The target was uL23, a protein of the large subunit of the bacterial ribosome. Its binding site combined a short strand and flanking loops near the start of the chain with several helices, presenting exposed backbone, nonpolar side chains and scattered charges.

Target sequence: MRLTNVIEKPIITEKGVHMTGMDRYVFKVSKAASKGAIANAVNDMFGVDVLDVRTMIIPGKKRRIRGAKGFMKTQGWKKAIVRVKSGQKIDMFSSLIGGEGKK

Starting minibinder, 81 residues: HEEYRRALRYINYGGGIRAYLYEEEDGYIVVAVYSEKLRRTYYERVPPRRKGESLYYFMQRLLDAMWEFKVEMLEDVRRAQ

Predicted starting complex, target first:
Amino acid sequence: MRLTNVIEKPIITEKGVHMTGMDRYVFKVSKAASKGAIANAVNDMFGVDVLDVRTMIIPGKKRRIRGAKGFMKTQGWKKAIVRVKSGQKIDMFSSLIGGEGKK
Amino acid sequence: HEEYRRALRYINYGGGIRAYLYEEEDGYIVVAVYSEKLRRTYYERVPPRRKGESLYYFMQRLLDAMWEFKVEMLEDVRRAQ
């Protein structure tokens, strides 16, 4: 089983940084991935206990078709927000976020 | 190798994979990822934060580098088994 078939990459945004303080981490995932598959992949890759997975489709952008009437949409992507057990952290995120500040 | 001992960040990825981030004199950030199973370290130099660049975009570039090495190392461990 390829681990990248489910989790495409981790995502950092301003809102996502705030979510890590609430034990939530954002990933770009395969559109075919179920919530269960996402939970298992995060458990396996990071060694954390996943309590909840929320998924949503981020729609593609409308683009005007050159020389024609109408629009086409670029392909959207699937976003997952993964909540881990209190007291656990995904070090890949927390090391970047936790290093801000006090120097 | 002694600069690794003063890494800016240390990240335990699990599975015997660890990452270190440290700044070199020219301002570049080195992303170094070590696999205990393979006894190998992979390195990439990431450009420093650019003028006007969002902190979050810069963090994403660092995360992308760390992610690529984690994926490569997991694949390499799998092939070695």
């Amino acid at each position: 089983m390829r681990l990248t078939n489910v989790i495409e990459k981790p995502i950092i945004t301003e809102k996502g940084v705030h979510m890590t303080g609430m034990d939530r981490y954002v990933f770009k995932v395969s559109k075919a991935a179920s919530k269960g598959a996402i939970a298992n992949a995060v458990n396996d890759m990071f060694g954390v206990d996943v309590l909840d997975v929320r998924t949503m489709i981020i729609p593609g952008k409308k683009r005007r078709i050159r020389g024609a009437k109408g629009f086409m949409k670029t392909q959207g992507w699937k976003k997952a927000i993964v909540r881990v057990k209190s007291g656990q952290k995904i070090d890949m995120f927390s090391s970047l976020i936790g290093g801000e500040g006090k120097k | 190798h002694e600069e690794y001992r003063r890494a800016l960040r240390y990240i335990n990825y699990g599975g015997g994979i660890r990452a270190y981030l440290y700044e070199e004199e020219d301002g570049y950030i080195v992303v170094a990822v070590y696999s205990e199973k393979l006894r190998r370290t992979y390195y990439e130099r990431v450009p420093p934060r650019r003028k006007g660049e969002s902190l979050y975009y810069f963090m994403q570039r660092l995360l992308d580098a760390m992610w690529e090495f984690k994926v490569e190392m997991l694949e390499d461990v799998r092939r070695a088994q």

All structures and effects on binding were computed from predicted models of the complex, and none was measured. Each round applied substitutions to the parent, the best binder up to that point.

In round 1, Gln60→Leu/Arg78→Phe was predicted to underperform the parent by a wide margin. Both positions lay in the binder's second helix, where Gln60 hydrogen-bonded to the backbone of target Pro10 and Ile12 and leaned on Ile11, while Arg78 touched target Met1. Leucine has no polar group to make such bonds, a plausible cause, although the variant could not be placed reliably on the target and the two effects could not be separated.

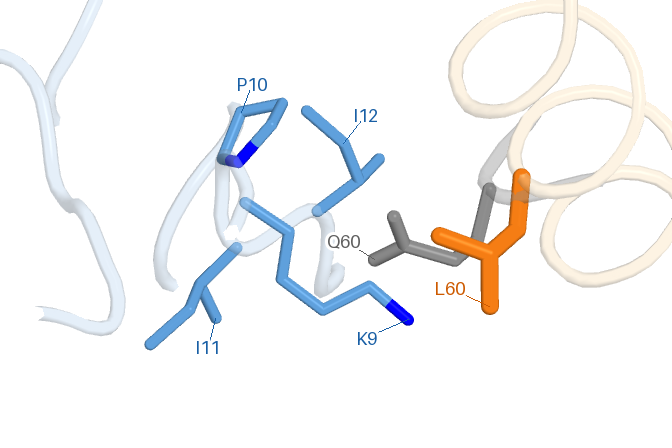
Gln60→Leu beside target Pro10, Ile11 and Ile12, with the old side chain gray, the new one orange and target residues blue. Dashes in these pictures mark polar contacts in a single prediction; the description keeps to bonds found in a majority of the models.

Following Leu63→Arg/Met66→Phe in round 2, the binder was expected to bind far less tightly. In the parent's second helix, Leu63 nestled among target Pro10, Ile12, Met92 and Leu96, and binder Met66 also met that leucine. No dependable complex emerged. Arginine probably brought a charge into this oily patch, and the rigid phenylalanine may have added crowding.

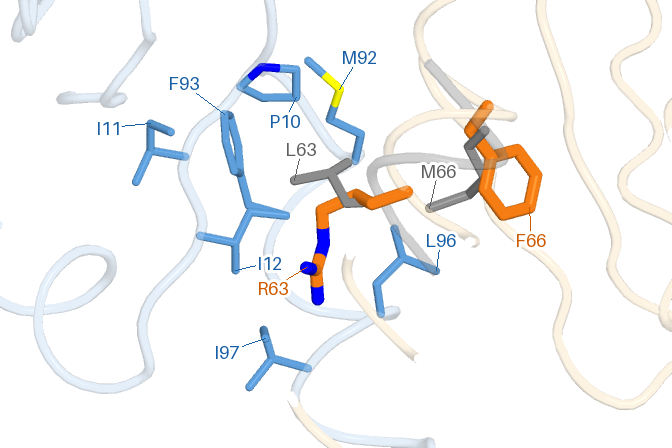
Leu63→Arg/Met66→Phe with target Pro10, Ile12, Met92 and Leu96.

For round 3, our calculations indicated that Ile11→Ala/Tyr56→Ile was roughly neutral toward complex formation, so the parent stayed. On the binder's first strand, Ala11 kept contact with target Asp91 but no longer reached Ser95. On the second helix, Ile56 retained the tyrosine's contacts with target Ile12, Thr13 and Glu14 and gave up Val17. Both lost contacts appeared dispensable, unless opposing effects had cancelled.

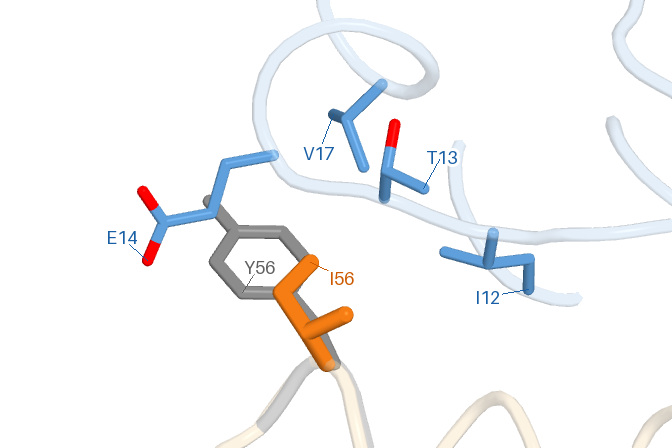
Tyr56→Ile with target Ile12, Thr13, Glu14 and Val17.

Round 4's Leu63→Lys/Asp64→Gln fell far below the parent in predicted binding. The parent's Asp64 formed a salt bridge with target Lys9, which neutral glutamine cannot reproduce, and lysine at binder position 63 put a charge where leucine had met the nonpolar patch. Either could explain why the variant had no well-defined binding mode.

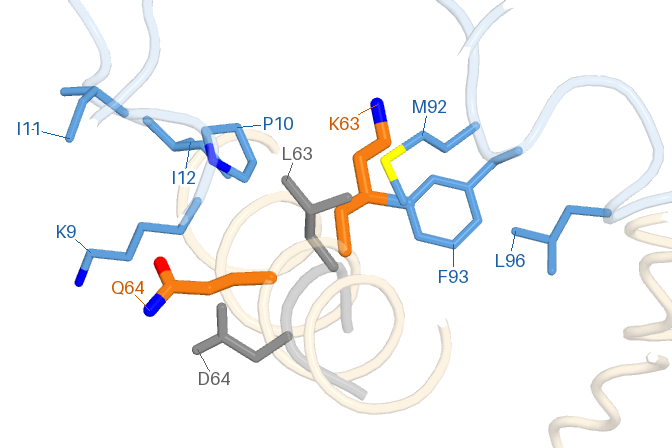
Leu63→Lys/Asp64→Gln with target Lys9, Pro10, Ile12 and Met92.

With Gly15→Gln/Met59→Leu in round 5, the binder was predicted to bind about as tightly as the parent, and the pair was not kept. Gly15, in a binder loop, had no stable partner, whereas glutamine hydrogen-bonded to the backbone of target Asp44. In the second helix, Met59 had touched target Ile12, Leu96 and Ile97, of which the shorter leucine kept only Ile12. An added hydrogen bond thus did not guarantee a net gain.

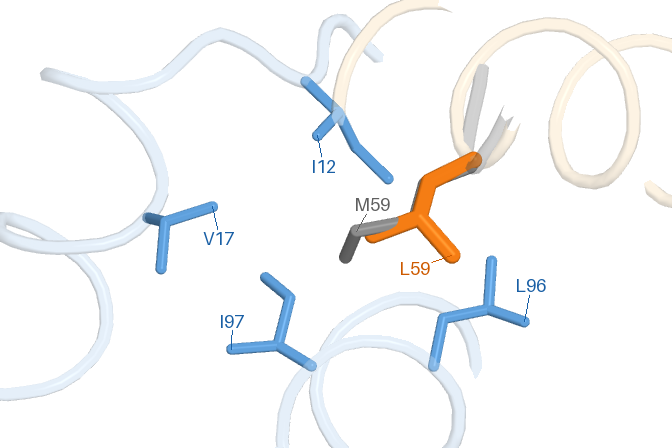
Met59→Leu with target Ile12, Val17, Leu96 and Ile97.

In round 6, the calculations indicated that Tyr56→Phe/Val71→Leu disfavored complex formation. The parent's Tyr56 lay across target Ile12, Thr13, Glu14 and Val17, and its Val71, farther along the helix, rested on target Thr4. These conservative changes removed a hydroxyl and added a carbon, yet left the binder's placement uncertain. The contacts offered no clear reason.

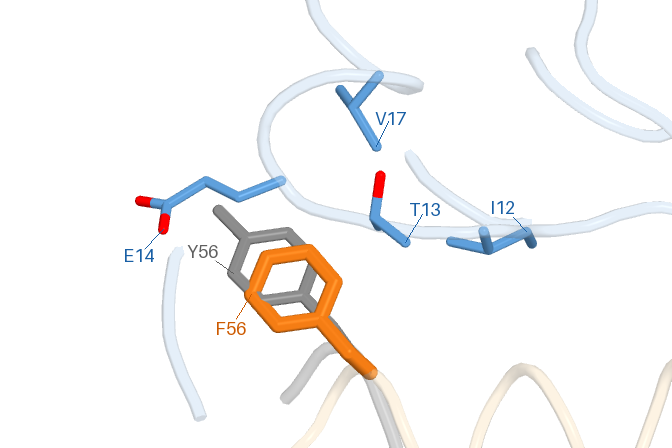
Tyr56→Phe with target Ile12, Thr13, Glu14 and Val17.

Leu55→Tyr/Gln60→His, in round 7, was computed to perform far worse than the parent. Binder Leu55 had only grazed target Glu100, so suspicion fell more on the loss of Gln60. Histidine can form hydrogen bonds, but its ring may not reach the target backbone as glutamine's flexible amide did. There was no trustworthy model of the complex to confirm this.

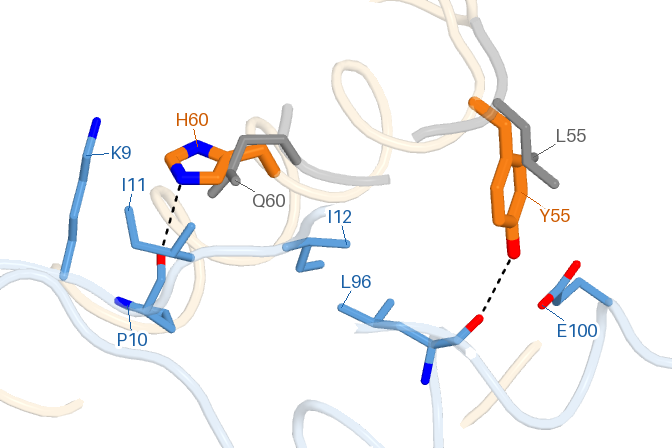
Leu55→Tyr/Gln60→His with target Pro10, Ile12, Leu96 and Glu100.

Following Ile11→Ala/Tyr13→Leu in round 8, the binder was predicted to bind much more tightly, and it became the parent. Both substitutions trimmed the first strand. Ala11 again kept target Asp91 and released Ser95, while Leu13 sat against target Met92 as tyrosine had. A compact aliphatic group may fit that methionine better than a broad ring with a polar tip. The even result of round 3, which shared Ala11, pointed toward Leu13, but neither change was tested alone.

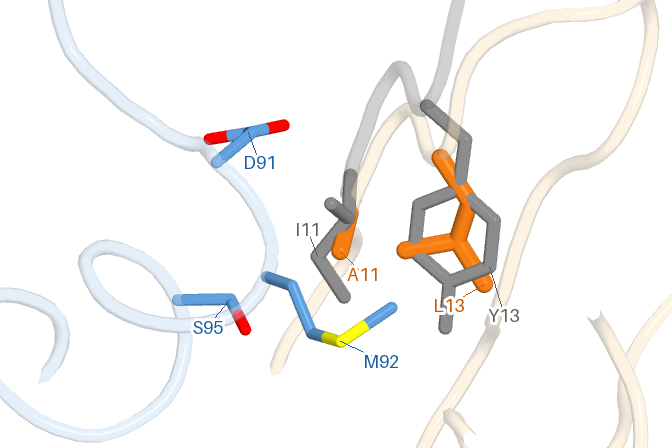
Ile11→Ala/Tyr13→Leu with target Asp91, Met92 and Ser95.

Our calculations for round 9 indicated that Leu63→Glu/Asp64→Met strongly disfavored association. The pair reversed the parent's chemistry, placing an acid where leucine had met target Pro10, Ile12, Met92 and Leu96, and a nonpolar chain where aspartate had paired with target Lys9. No convincing complex was found, consistent with the cost of burying a charge while losing a salt bridge.

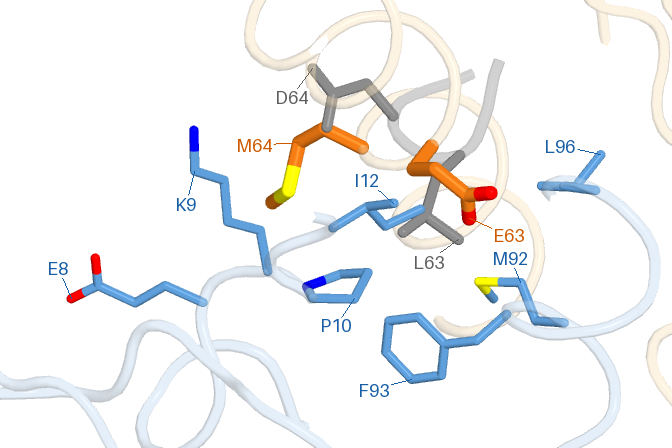
Leu63→Glu/Asp64→Met with target Lys9, Pro10, Met92 and Leu96.

In round 10, Leu8→Tyr/Trp67→Ile was predicted to trail the parent badly. Leu8, on the binder's first strand, had no lasting contact with the target. Trp67, on the second helix, spread over target Ile7, Glu8, Lys9, Pro10, Met45, Phe46 and Met92 and hydrogen-bonded to the Glu8 backbone. Isoleucine offers neither the broad indole face nor its hydrogen-bond donor, which probably explained why the variant found no definite position.

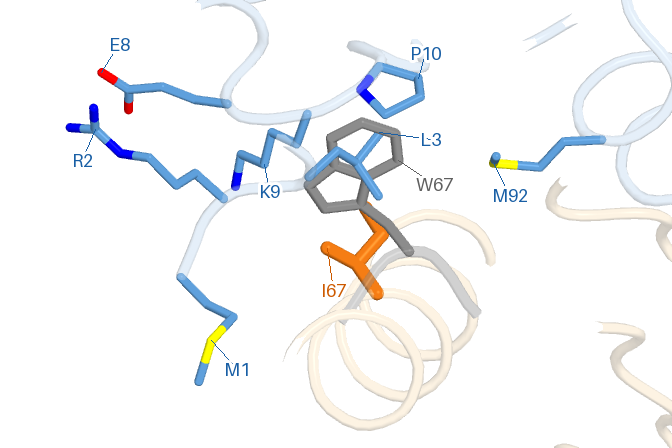
Trp67→Ile with target Glu8, Lys9, Pro10 and Met92.

After Leu63→Tyr/Arg78→Leu in round 11, binding was expected to be far weaker. Arg78 made no consistent target contact in this parent, leaving binder position 63 the likelier cause. Tyrosine is uncharged, so the space between target Pro10, Ile12, Met92 and Leu96 may reject bulk or polarity as well as charge. The modelled complex was too uncertain to show which.

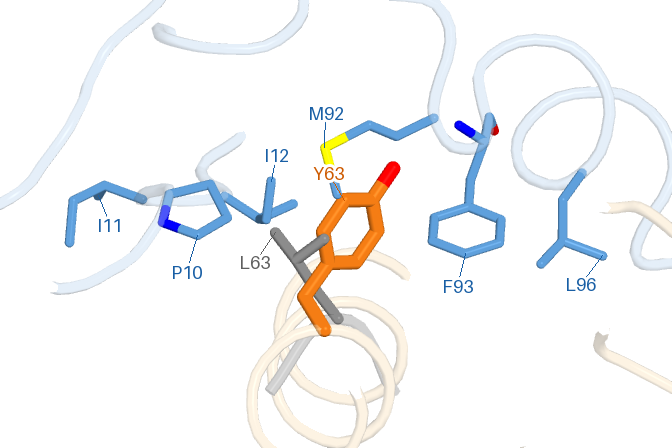
Leu63→Tyr with target Pro10, Ile12, Met92 and Leu96.

In round 12, the calculations indicated that Tyr56→Trp/Gln60→Met heavily disfavored the complex. Binder Met60 still touched target Ile11, but the hydrogen bonds to the Pro10 and Ile12 backbone were gone. Trp56 kept target Thr13, Glu14 and Val17 while losing Ile12, and a salt bridge from binder Arg9 to target Glu100 also disappeared. Since methionine is close to glutamine in size, the result suggested that the amide mattered, though the other losses may have contributed.

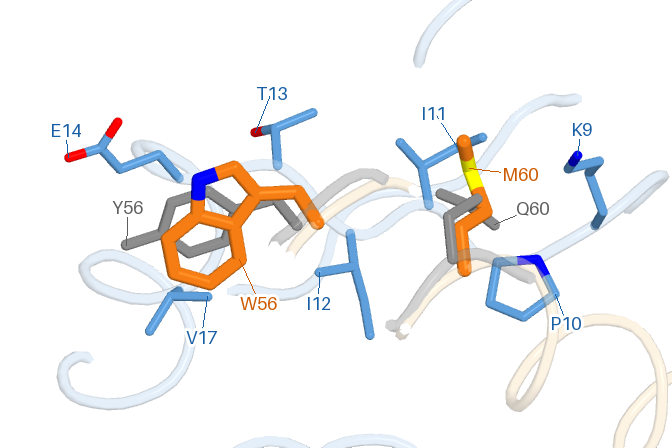
Tyr56→Trp/Gln60→Met with target Pro10, Ile11, Ile12, Glu14 and Val17.

Round 13's Met59→Arg/Gln60→Arg greatly underperformed the parent in the predictions. One arginine replaced a contact with nonpolar target Ile12, Leu96 and Ile97, and the other replaced the backbone-binding glutamine. Adjacent positive charges were probably a poor match for this surface, particularly with target Lys9 nearby, and no reliable bound arrangement was obtained.

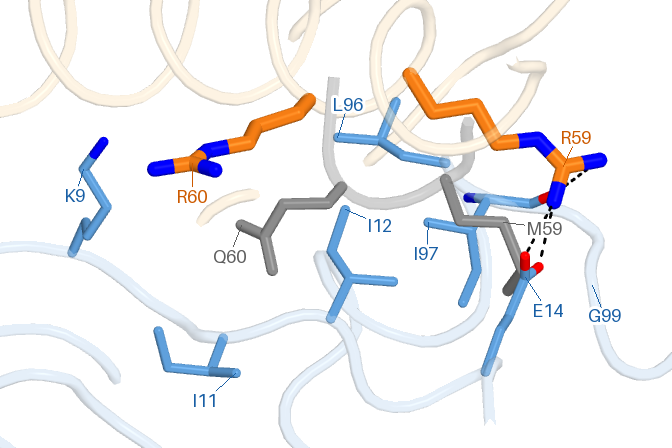
Met59→Arg/Gln60→Arg with target Lys9, Ile12, Leu96 and Ile97.

Following Tyr56→Ala/Met59→Leu in round 14, the binder was predicted to bind more tightly, and both substitutions were carried forward. Of their earlier partners, position 56 kept only target Glu14 and position 59 only target Leu96. Ser54, in a binder loop, gained a hydrogen bond to target Glu14, while binder Arg9 lost its salt bridge to target Glu100. Removing the ring may have let this end of the helix settle differently. Leu59 had brought no net gain alongside Gln15 in round 5, so its share remained unclear.

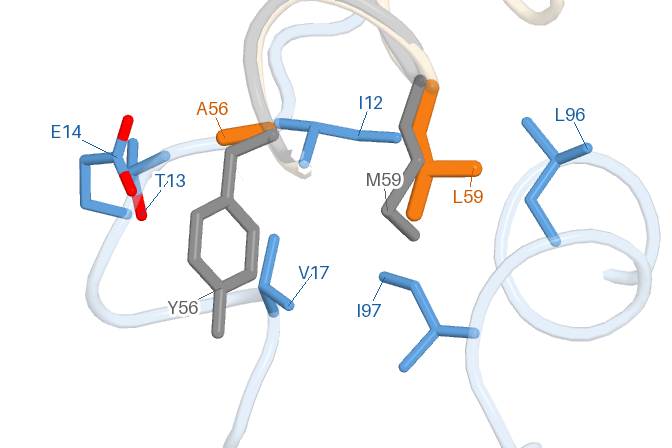
Tyr56→Ala/Met59→Leu with target Ile12, Glu14, Val17 and Leu96.

For round 15, our calculations indicated that Ala65→Val/Glu72→Arg favored complex formation, and this variant became the parent. Neither position on the second helix engaged the target steadily, before or after, although binder Lys70 gained contact with target Met92. Altered internal packing or surface charge may have helped indirectly, but direct contacts did not account for the gain.

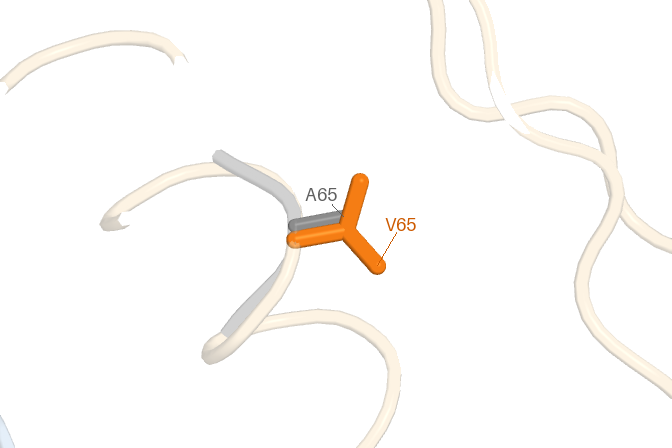
Ala65→Val, with no target residue near enough to be drawn.

In round 16, Asn12→Asp/Lys70→Phe approximately matched the parent in predicted binding and was not retained. Binder position 12 bonded to target Asp91 through its backbone, so the link survived a change of side chain. Phe70 covered target Met45 and Met92 as lysine had, but lost the hydrogen bond to the Met45 backbone, and binder Trp67 lost touch with target Phe46. The ring's nonpolar surface may have compensated.

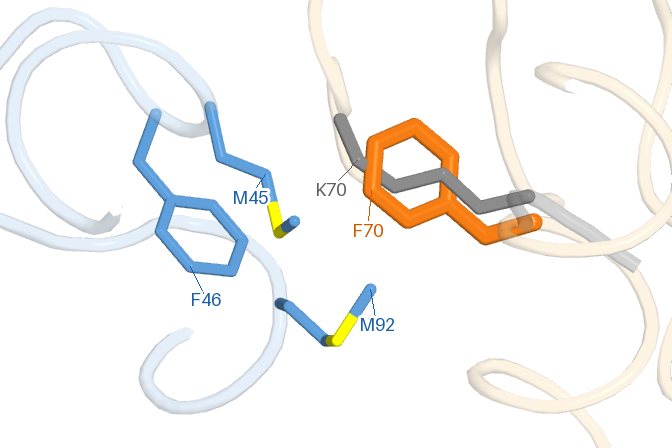
Lys70→Phe with target Met45, Phe46 and Met92.

With Leu13→Phe/Pro48→Lys in round 17, the binder was expected to bind less tightly. Phe13 still met target Met92, and binder loop position 48 had no persistent target contact in either form, so the contacts alone gave no explanation. The result agreed with a preference for leucine over a ring at position 13, but removing proline could also have loosened the loop.

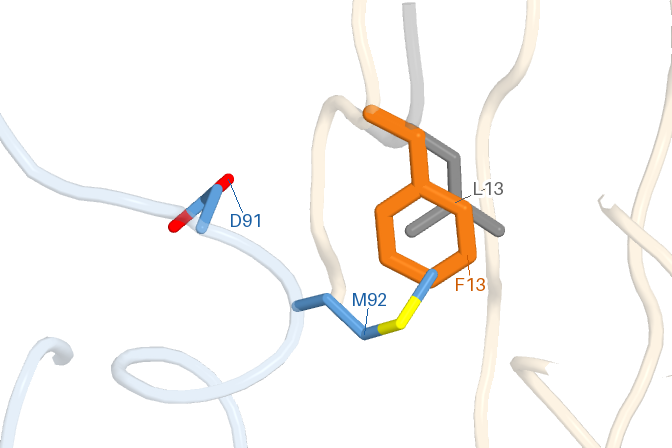
Leu13→Phe with target Asp91 and Met92.

In round 18, the calculations indicated that Leu62→Ile/Lys70→Tyr was essentially neutral toward binding, and the parent stood. Binder Ile62 preserved leucine's contact with target Leu96. Tyr70 kept the hydrogen bond to the target Met45 backbone and the contact with Met92, but no longer lay against Met45, while binder Leu63 lost target Phe93. Both substituted helix positions seemed to tolerate some variation.

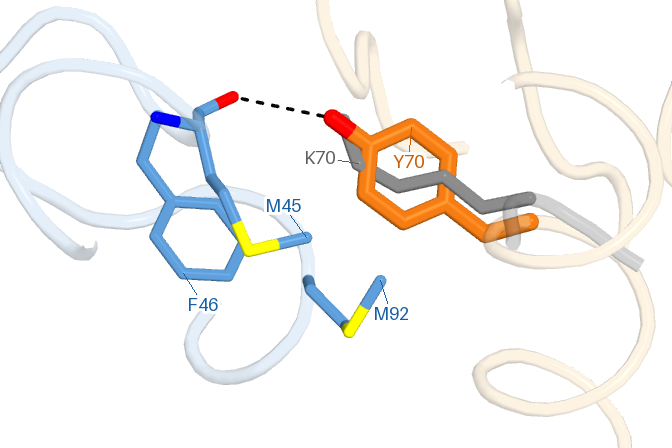
Lys70→Tyr with target Met45, Phe46 and Met92.

The best design overall came from round 15 and carried Ile11→Ala/Tyr13→Leu/Tyr56→Ala/Met59→Leu/Ala65→Val/Glu72→Arg. It was predicted to bind far better than the starting design, with a confidently modelled interface.

Final sequence: HEEYRRALRYANLGGGIRAYLYEEEDGYIVVAVYSEKLRRTYYERVPPRRKGESLAYFLQRLLDVMWEFKVRMLEDVRRAQ

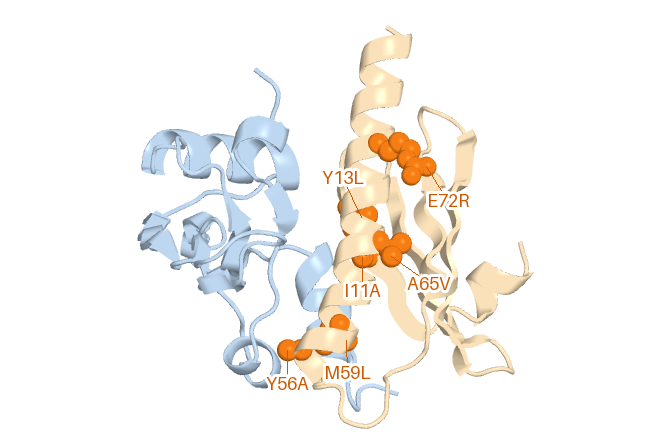
The whole final complex, with the target pale blue, the binder pale orange and side chains that differ from the start as orange spheres.

The predictions favored a binder whose second helix matched each part of the site: the Gln60 amide for the backbone of target Pro10 and Ile12, Leu63 for the nonpolar patch, acidic Asp64 for target Lys9, and the broad Trp67 ring for the target's strand and nearby methionines. Binder Leu59, Leu62 and Met66 added nonpolar cover over target Leu96, and position 70 accepted lysine or an aromatic ring against target Met92. Around this core, the preferred designs had smaller side chains, with Ala11 and Leu13 on the strand and Ala56 near the hydrogen bond from Ser54 to target Glu14. The binder's Val65 and Arg72 were favored together, apparently acting indirectly.

Because substitutions came in pairs, the preference at each position remained an inference. The predictions argued most consistently against replacing binder Gln60 or putting a charge or bulky polar ring at position 63. They also disfavored variants that shrank Trp67, neutralized Asp64, charged position 59 or returned an aromatic ring to position 13.